# Side-chain chemistry at an antibody interface with a helix-turn-helix domain

The site on this helix-turn-helix type 11 domain-containing protein poses a mixed chemical problem. A helix displaying acidic, hydroxyl and aromatic groups adjoins strands bearing aliphatic and aromatic side chains, so an antibody Fv must accommodate polar and nonpolar surfaces side by side. All structures and effects on binding described here are computational predictions, and none has been measured.

Target sequence: MAYEDLTDTEKRVFDYIRGDDFVEKPWSTAEAAKKLSISEEIVYDALSNIAAKHKNHIHIHYRDGSIRIGAN

Starting Fv: VH: EVQLVESGGGLVQPGGSLRLSCAASGFNFNIYAIHWVRQAPGKGLEWVASIQTLVGFTSYADSVKGRFTISADTSKNTAYLQMNSLRAEDTAVYYCARAGGSEGGEEPLHPLGAMDYWGQGTLVTVSS VL: DIQMTQSPSSLSASVGDRVTITCRASQSISNRLAWYQQKPGKAPKLLIYSADSLESGVPSRFSGSRSGTDFTLTISSLQPEDFATYYCQQYYSFPLTFGQGTKVEIK

Backbone model:
């Protein structure tokens, strides 16, 4: 699945993830929503859809008490 | 409307197996963690296992490790608890519960959070 | 593992009484404490999350508070429908643990 198969919102979320180091930093859906000027619900839906469409390009895991997200 | 419905309980002999189901509706299933919590007759609540499918997280109580397996099928919005090598002390009502949206915890993806919606429970009886 | 010690195990009170139930964590859990109400034959119902935040739809006579590792559920004026068993639960870390419960009976 190519990046171009993502919706515009999904691309914005994916680019936000890969523009920083959320493998080493705790993920915050609230901060992502604030930075992207979208609701938290929209961020959650985007994460779910990216994981389904682009599963080899996103990795979501729980480490050291927080969510960590990597993107290629 | 958020709903959780357990099924699959019944009478089983010690050493037997059962699979419980937790059918979810009214929310995005793979965003929220699901817990199994049991209650032996006349006793308190005991956490059993947790799953968060999007995160790939599972966790088990020591009393069930190696015997129980939690899993989910996101296409069916259903979590499962496979219970093997059942013992008399596993006799309980088994509830499934959803962990924490913003109103009940940190955030949905996080496997920790208050349990804001519960199913009705399904009874498991392990008896000779 | 974090132990949750709840007291009393049972109490009897009259309608209109102020009821207080306490729960102590064996170590710091921040504010990651929930209170549940359970009536016979029913699933638990969330009352309080984050130690002192009232869940939507829960009557305002219920309140929660925290002092260090000591947590309190208060019912300011007990009503007939408040007959139930109440549980605290920490969600700070796995394994998730509950207090043993407090049964509230009306005299």
């Amino acid at each position: 699945m190519a990046y171009e198969d993502l919706t515009d919102t999904e691309k914005r979320v994916f680019d936000y993830i890969r523009g920083d180091d959320f493998v080493e930093k705790p993920w915050s859906t609230a901060e992502a929503a604030k930075k992207l000027s979208i609701s938290e619900e929209i961020v959650y839906d985007a994460l779910s859809n990216i994981a389904a469409k682009h599963k080899n390009h996103i990795h979501i895991h729980y480490r050291d008490g927080s969510i960590r997200i990597g993107a290629n | 409307e958020v709903q959780l419905v357990e099924s699959g309980g019944g009478l089983v002999q010690p050493g037997g197996s059962l699979r419980l189901s937790c059918a979810a509706s009214g929310f995005n299933f793979n965003i929220y963690a699901i817990h199994w919590v049991r209650q032996a007759p006349g006793k308190g609540l005991e956490w059993v296992a947790s799953i968060q499918t999007l995160v790939g997280f599972t966790s088990y109580a020591d009393s069930v490790k190696g015997r129980f397996t939690i899993s989910a099928d996101t296409s069916k919005n259903t979590a499962y608890l496979q219970m093997n090598s059942l013992r008399a002390e596993d006799t309980a009502v088994y509830y499934c519960a959803r962990a924490g949206g913003s109103e009940g915890g940190e955030e949905p993806l996080h496997p920790l959070g208050a349990m804001d919606y519960w199913g009705q429970g399904t009874l498991v009886t392990v008896s000779s | 593992d974090i132990q949750m010690t709840q007291s009393p195990s049972s109490l009897s009170a009259s309608v209109g009484d102020r009821v207080t139930i306490t729960c102590r964590a064996s170590q710091s859990i921040s504010n990651r404490l929930a209170w549940y109400q359970q009536k016979p034959g029913k699933a638990p119902k969330l009352l309080i999350y984050s130690a002192d935040s009232l869940e939507s739809g829960v009557p305002s006579r219920f309140s929660g508070s925290r002092s260090g590792t000591d947590f309190t559920l208060t019912i300011s004026s007990l009503q007939p429908e408040d007959f139930a068993t109440y549980y605290c639960q920490q969600y700070y870390s796995f394994p998730l643990t509950f207090g043993q419960g407090t049964k509230v009976e009306i005299k």

Numbering runs sequentially along each chain and follows no antibody convention. In the starting model, heavy-chain N28 and N30 of CDR-H1 hydrogen-bond to target D45 and S48, respectively. CDR-H2 lies mainly against the strands, while CDR-H3 reaches from target T29 and Y44 across to Y62. Each mutant is built on, and compared with, the best design so far, called the reference.

## The surfaces around target Y44 and Y62

The complex bearing heavy-chain V55T + E107F is predicted to be looser than that of the starting design, which remains the reference. In CDR-H2, V55 rests against target H61, Y62 and I67, whereas threonine meets I60 and H61. In CDR-H3, phenylalanine gives up the glutamate's hydrogen bonds to target T29 and Y44, bonding to Y44 through its backbone instead. Either the lost carboxylate or a hydroxyl placed near nonpolar surface could be responsible.

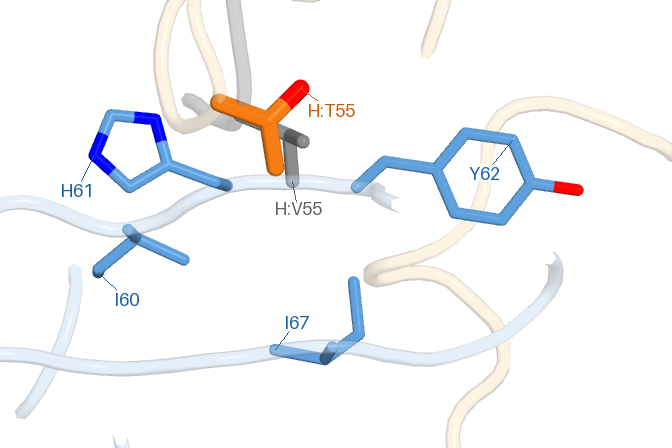
Heavy-chain V55T near target I60, H61, Y62 and I67, with the old side chain in gray, the new one in orange and target residues in blue. Throughout, dashed lines are the polar contacts of just the one model drawn; some don't hold up in repeat predictions, and the text doesn't count them.

In the heavy-chain F57L + L112V mutant, predicted recognition of the target is much poorer. F57 of CDR-H2 lies against target Y62, and L112 of CDR-H3 grazes the same ring. Both replacements are smaller and might leave the tyrosine poorly enclosed, but the mutant cannot be placed reliably on the target, and the two effects cannot be separated.

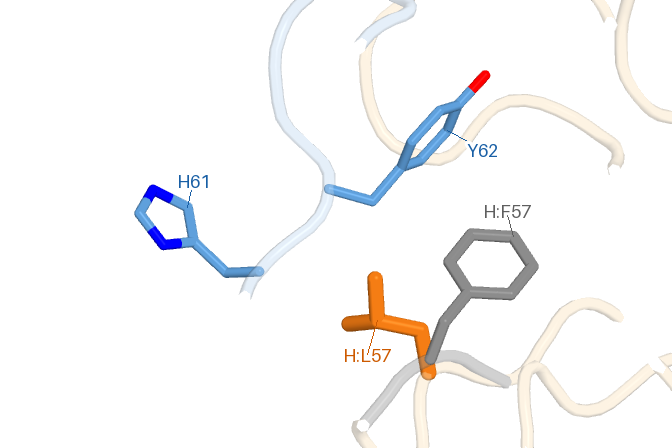
Heavy-chain F57L near target H61 and Y62, with the mutant laid onto the earlier design's pose.

Heavy-chain I31G is a large predicted loss for binding. The isoleucine, in CDR-H1, contacts target Y44, and with glycine no dependable binding arrangement emerges. Removing the side chain presumably costs hydrophobic contact and may also make the loop more flexible.

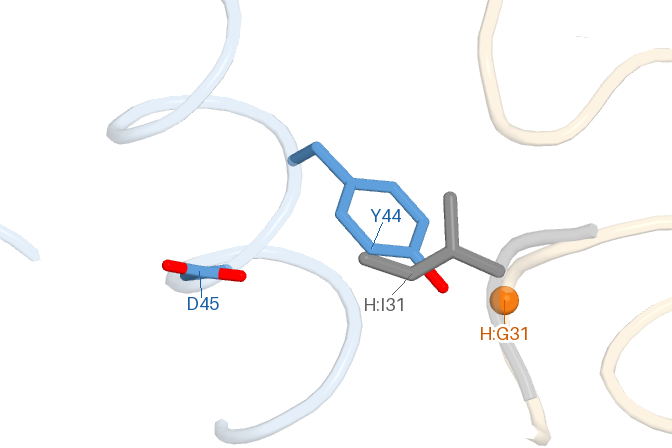
Heavy-chain I31G beside target Y44 and D45.

## The CDR-H3 loop

Heavy-chain E107D + H110I reads as a predicted gain for binding and becomes the reference. The shorter aspartate preserves the hydrogen bonds to target T29 and Y44 and also nestles against Y44. At position 110, histidine's contact with target S66 gives way to isoleucine's contacts with Y62 and I67. A more compact polar anchor and a better hydrophobic match are both plausible, and neither substitution can be credited alone.

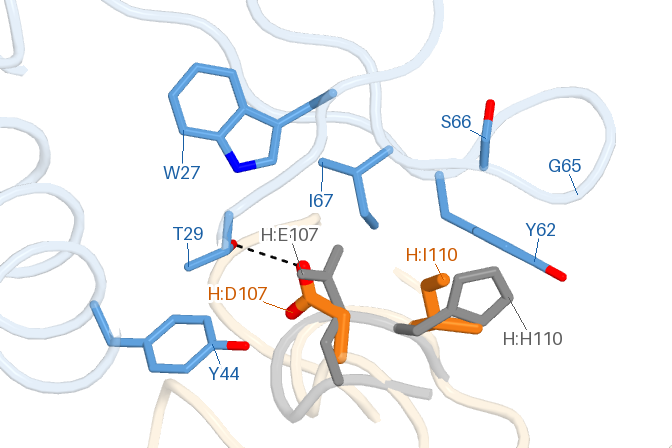
Heavy-chain E107D + H110I among target T29, Y44, Y62, S66 and I67.

The modeled complex suggests that heavy-chain P108R tightens binding, and it too is carried forward. Proline simply lies against target Y44. Arginine retains that contact, adds a backbone hydrogen bond to Y44 and forms a salt bridge with target E41, while heavy-chain D107 gains a hydrogen bond to the backbone of target T29. A long cationic side chain appears well suited to an acidic helix.

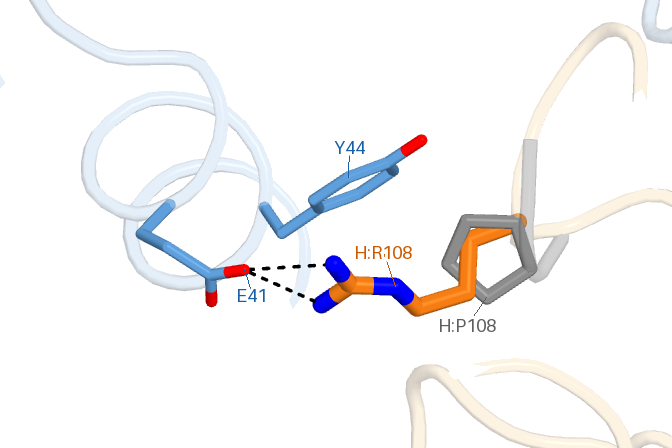
Heavy-chain P108R with target E41 and Y44.

With heavy-chain L112V on its own, the complex is predicted to be far looser than with the reference. Leucine and valine both only brush target Y62, so the contacts do not explain the result. The β-branched valine may disturb the loop's conformation. This substitution could also account for the earlier F57L + L112V result, leaving the effect of F57L unresolved.

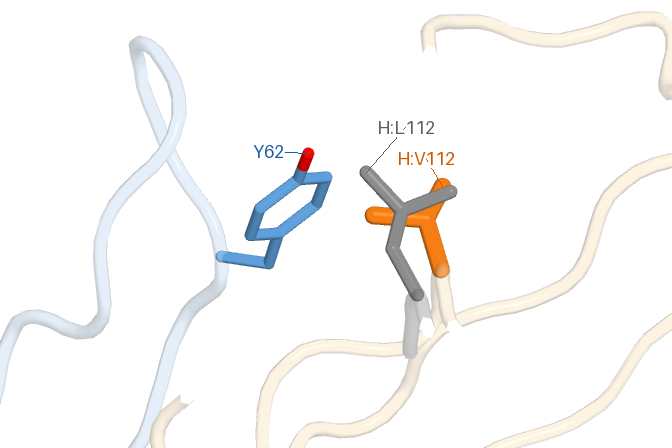
Heavy-chain L112V near target Y62.

Predicted recognition is also much poorer in the heavy-chain G100A mutant. This glycine, near the start of CDR-H3, has no persistent contact with the target, yet adding a methyl group leaves the placement of the Fv uncertain. The loop may need a backbone geometry, or a tight space, that favors glycine.

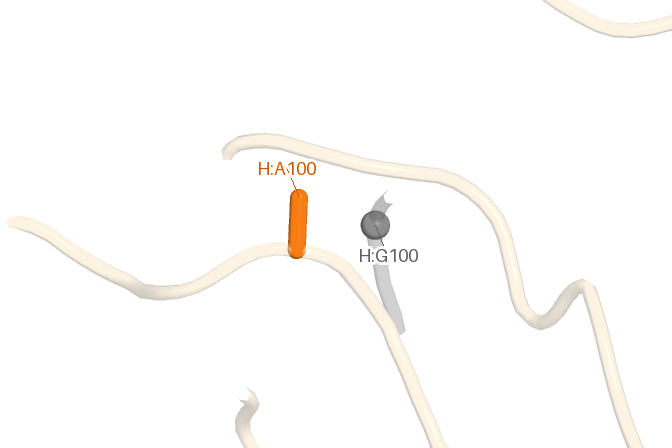
Heavy-chain G100A laid onto the earlier design's pose, with no target residue close enough to be drawn.

Heavy-chain L112D is a severe loss for computed binding, even though aspartate replaces leucine's glancing contact with a hydrogen bond to target Y62. Since valine also fares badly here, leucine's particular shape and nonpolar character probably support the loop in a way that the new bond cannot replace.

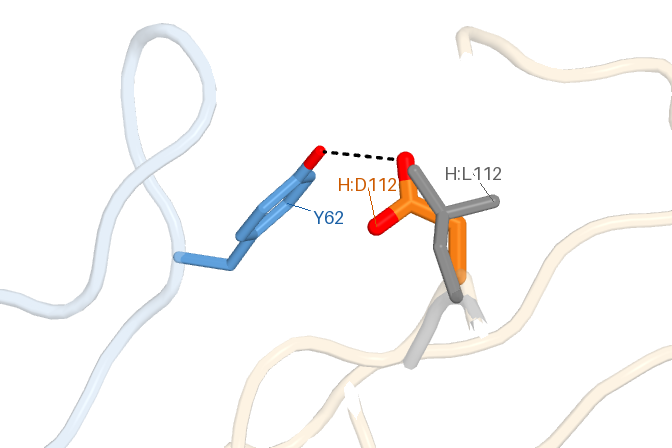
Heavy-chain L112D beside target Y62.

Heavy-chain I110F emerges as a predicted loss for binding. Phenylalanine keeps isoleucine's contacts with target Y62 and I67 and extends to S66. The broader contact brings no benefit, perhaps because a rigid ring fits this part of the strand surface less well than a compact aliphatic group.

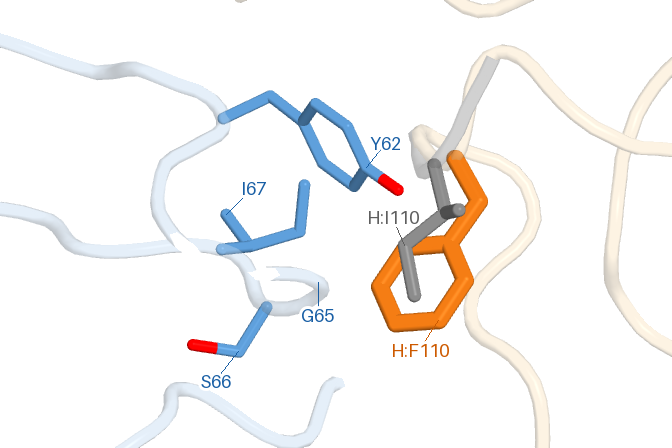
Heavy-chain I110F against target Y62, G65, S66 and I67.

## The helical face and the base of CDR-H3

The model indicates that heavy-chain L54Q greatly loosens binding. In the reference, this CDR-H2 leucine spans helix and strand, touching target L47, S48 and I60. Glutamine retains only I60. Its polar amide is probably a poor match for this largely hydrophobic junction.

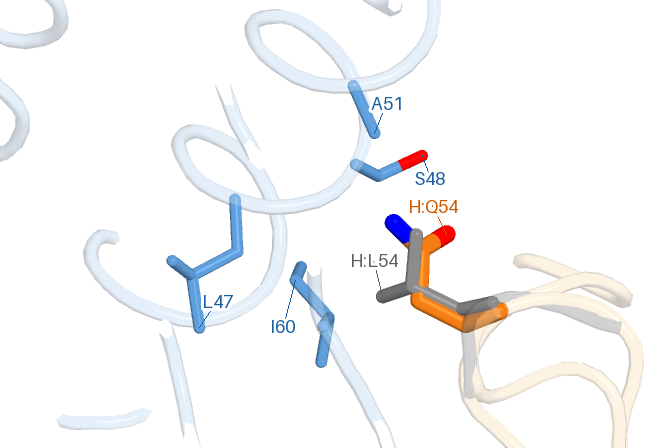
Heavy-chain L54Q near target L47, S48, A51 and I60.

The complex bearing heavy-chain R108S is expected to be much looser than the reference complex. Serine maintains both the backbone hydrogen bond and the close contact with target Y44, but the salt bridge to E41 disappears. The advantage of arginine therefore seems to lie chiefly in its charge and reach.

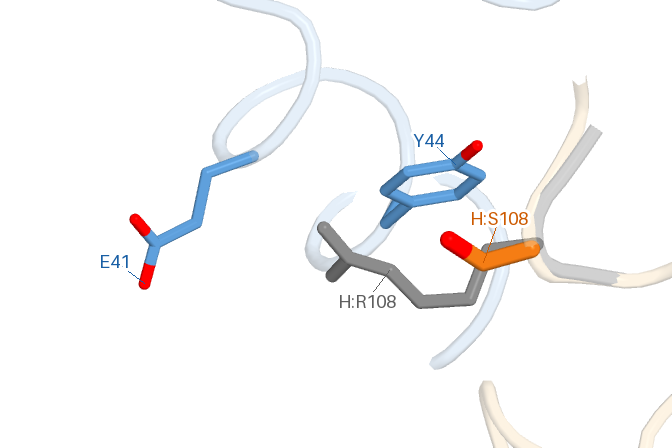
Heavy-chain R108S with target E41 and Y44.

In the heavy-chain A99R mutant, predicted recognition is better, and this design becomes the reference. Position 99 lies at the base of CDR-H3, where neither alanine nor arginine makes lasting contact with the target. The contacts thus offer no explanation, although arginine might support the loop or offset some of its negative charge.

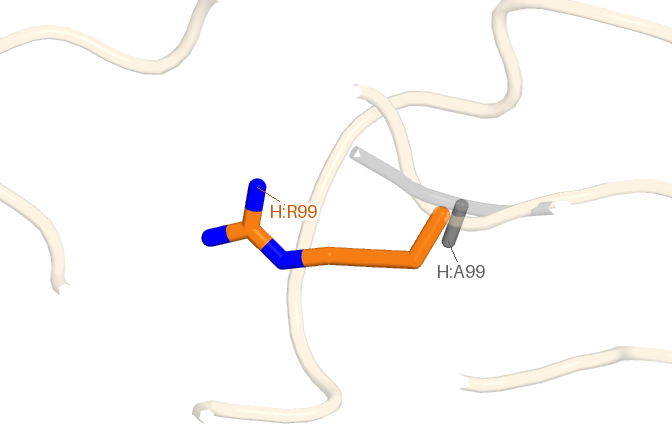
Heavy-chain A99R, with no target residue close enough to be drawn.

Heavy-chain L109F is a large predicted loss for binding. Leucine, in CDR-H3, sits against target Y44 and I67. Phenylalanine touches these as well as L47 and I60, but the Fv shifts on the target. The ring is probably too bulky for the original arrangement, so its added contacts may come at the expense of the fit elsewhere.

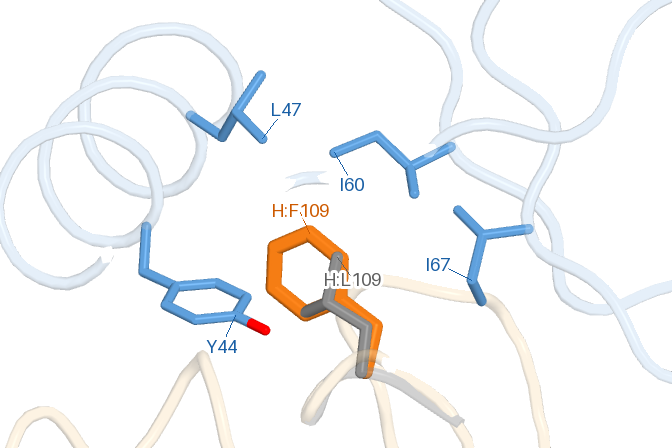
Heavy-chain L109F among target Y44, L47, I60 and I67.

The reversion heavy-chain R108P likewise proves a major loss for modeled binding. Proline still lies against target Y44, but the backbone hydrogen bond to it and the salt bridge with E41 are gone. Together with the serine mutant, this points to the ion pair as the feature that distinguishes arginine.

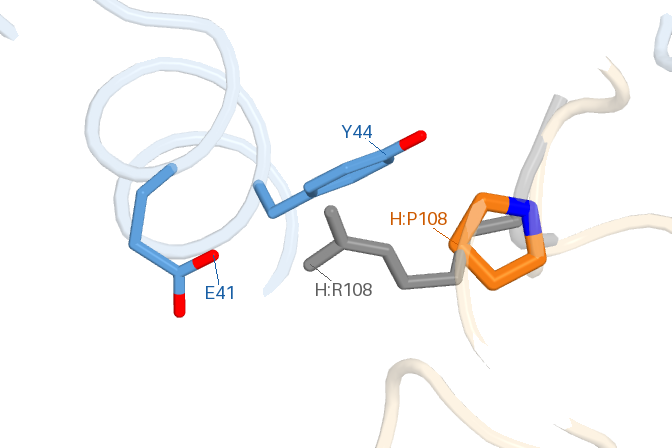
Heavy-chain R108P with target E41 and Y44.

## The strand face

The modeled complex suggests that heavy-chain I110F, now introduced alongside R99, loosens binding sharply. Where isoleucine contacts target Y62 and I67, phenylalanine here meets Y62 and G65. Losing I67 may explain why the penalty is greater than before, and in both backgrounds the aliphatic residue is preferred.

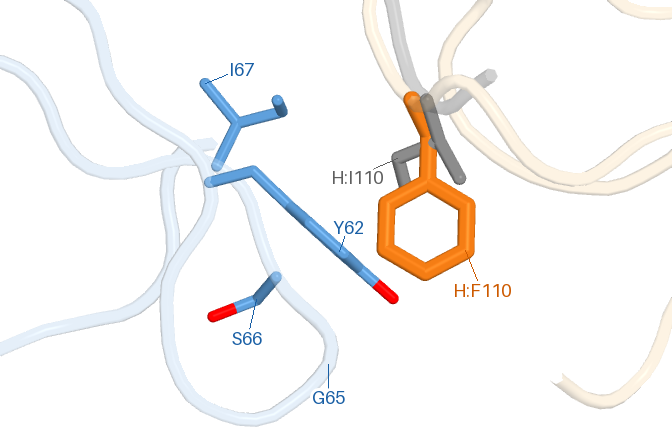
Heavy-chain I110F in the R99 background, near target Y62, G65, S66 and I67.

With heavy-chain P111E, the predicted complex is far looser than with the reference. This CDR-H3 proline rests against the ring of target Y62, whereas the glutamate mutant has no well-defined position on the target. The substitution plausibly relaxes a backbone constraint while bringing a charge to a surface better served by a nonpolar ring.

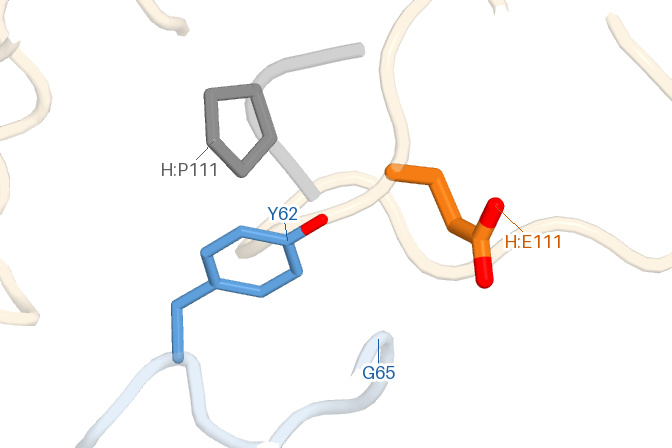
Heavy-chain P111E near target Y62 and G65, with the mutant laid onto the earlier design's pose.

In the heavy-chain V55L mutant, computed recognition is much poorer. Valine lies along target I60, H61 and Y62. With leucine the Fv is repositioned, and the residue instead touches target W27, Y44 and I67 and forms a backbone hydrogen bond to T29. The original site apparently favors valine's compact shape, so hydrophobicity alone seems insufficient.

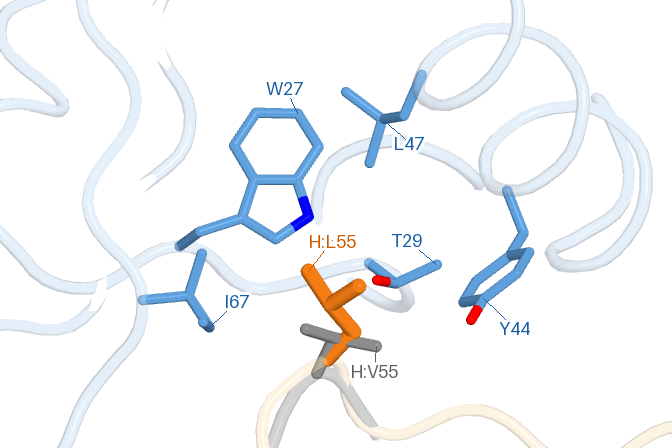
Heavy-chain V55L near target W27, T29, Y44, L47 and I67, with the old binder laid onto the new pose.

## What the target asks of a binder

The best design carries heavy-chain A99R + E107D + P108R + H110I, with the light-chain sequence unchanged. Its interface is modeled with confidence, and it is predicted to bind far better than the starting Fv.

Final Fv: VH: EVQLVESGGGLVQPGGSLRLSCAASGFNFNIYAIHWVRQAPGKGLEWVASIQTLVGFTSYADSVKGRFTISADTSKNTAYLQMNSLRAEDTAVYYCARRGGSEGGEDRLIPLGAMDYWGQGTLVTVSS VL: DIQMTQSPSSLSASVGDRVTITCRASQSISNRLAWYQQKPGKAPKLLIYSADSLESGVPSRFSGSRSGTDFTLTISSLQPEDFATYYCQQYYSFPLTFGQGTKVEIK

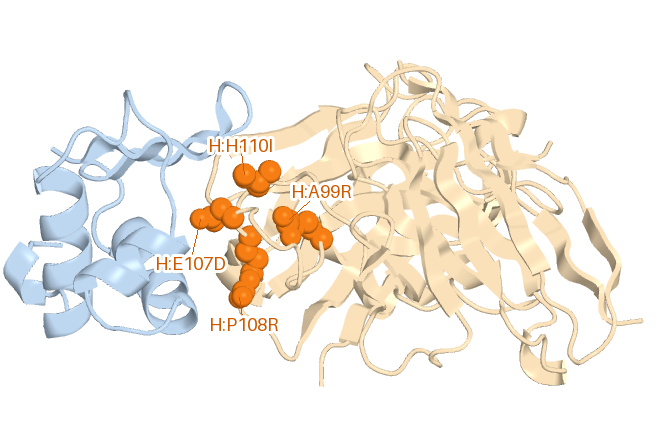
The whole final complex, with the target in pale blue, the binder in pale orange and side chains that differ from the start as orange spheres.

On the helical side, the predictions favor complementary polar groups around a well-covered target Y44. Heavy-chain position 108 is best served by a long cationic side chain that reaches target E41, and heavy-chain D107 supplies a carboxylate for target T29 and Y44. Heavy-chain I31 and L109 provide aliphatic cover for the tyrosine. Heavy-chain N28 and N30 still hydrogen-bond to target D45 and S48, though neither was varied.

On the strands, the predictions favor closely fitted nonpolar residues: heavy-chain L54 at target I60, V55 along I60 to Y62, I110 against Y62 and I67, and P111 on Y62. Heavy-chain F57 also contacts that ring, but its individual importance is unresolved. Heavy-chain R99, G100 and L112 are preferred despite little or no target contact, possibly because they shape CDR-H3.

The models argue against aromatic bulk at heavy-chain positions 109 and 110, a longer side chain at 55, polar or charged replacements at 54, 111 and 112, and removal of the side chain at 31 or the charge at 108. An added contact or hydrogen bond is not in itself a predicted gain, since this site appears to reward side chains that match its chemistry while preserving the fit of the loops.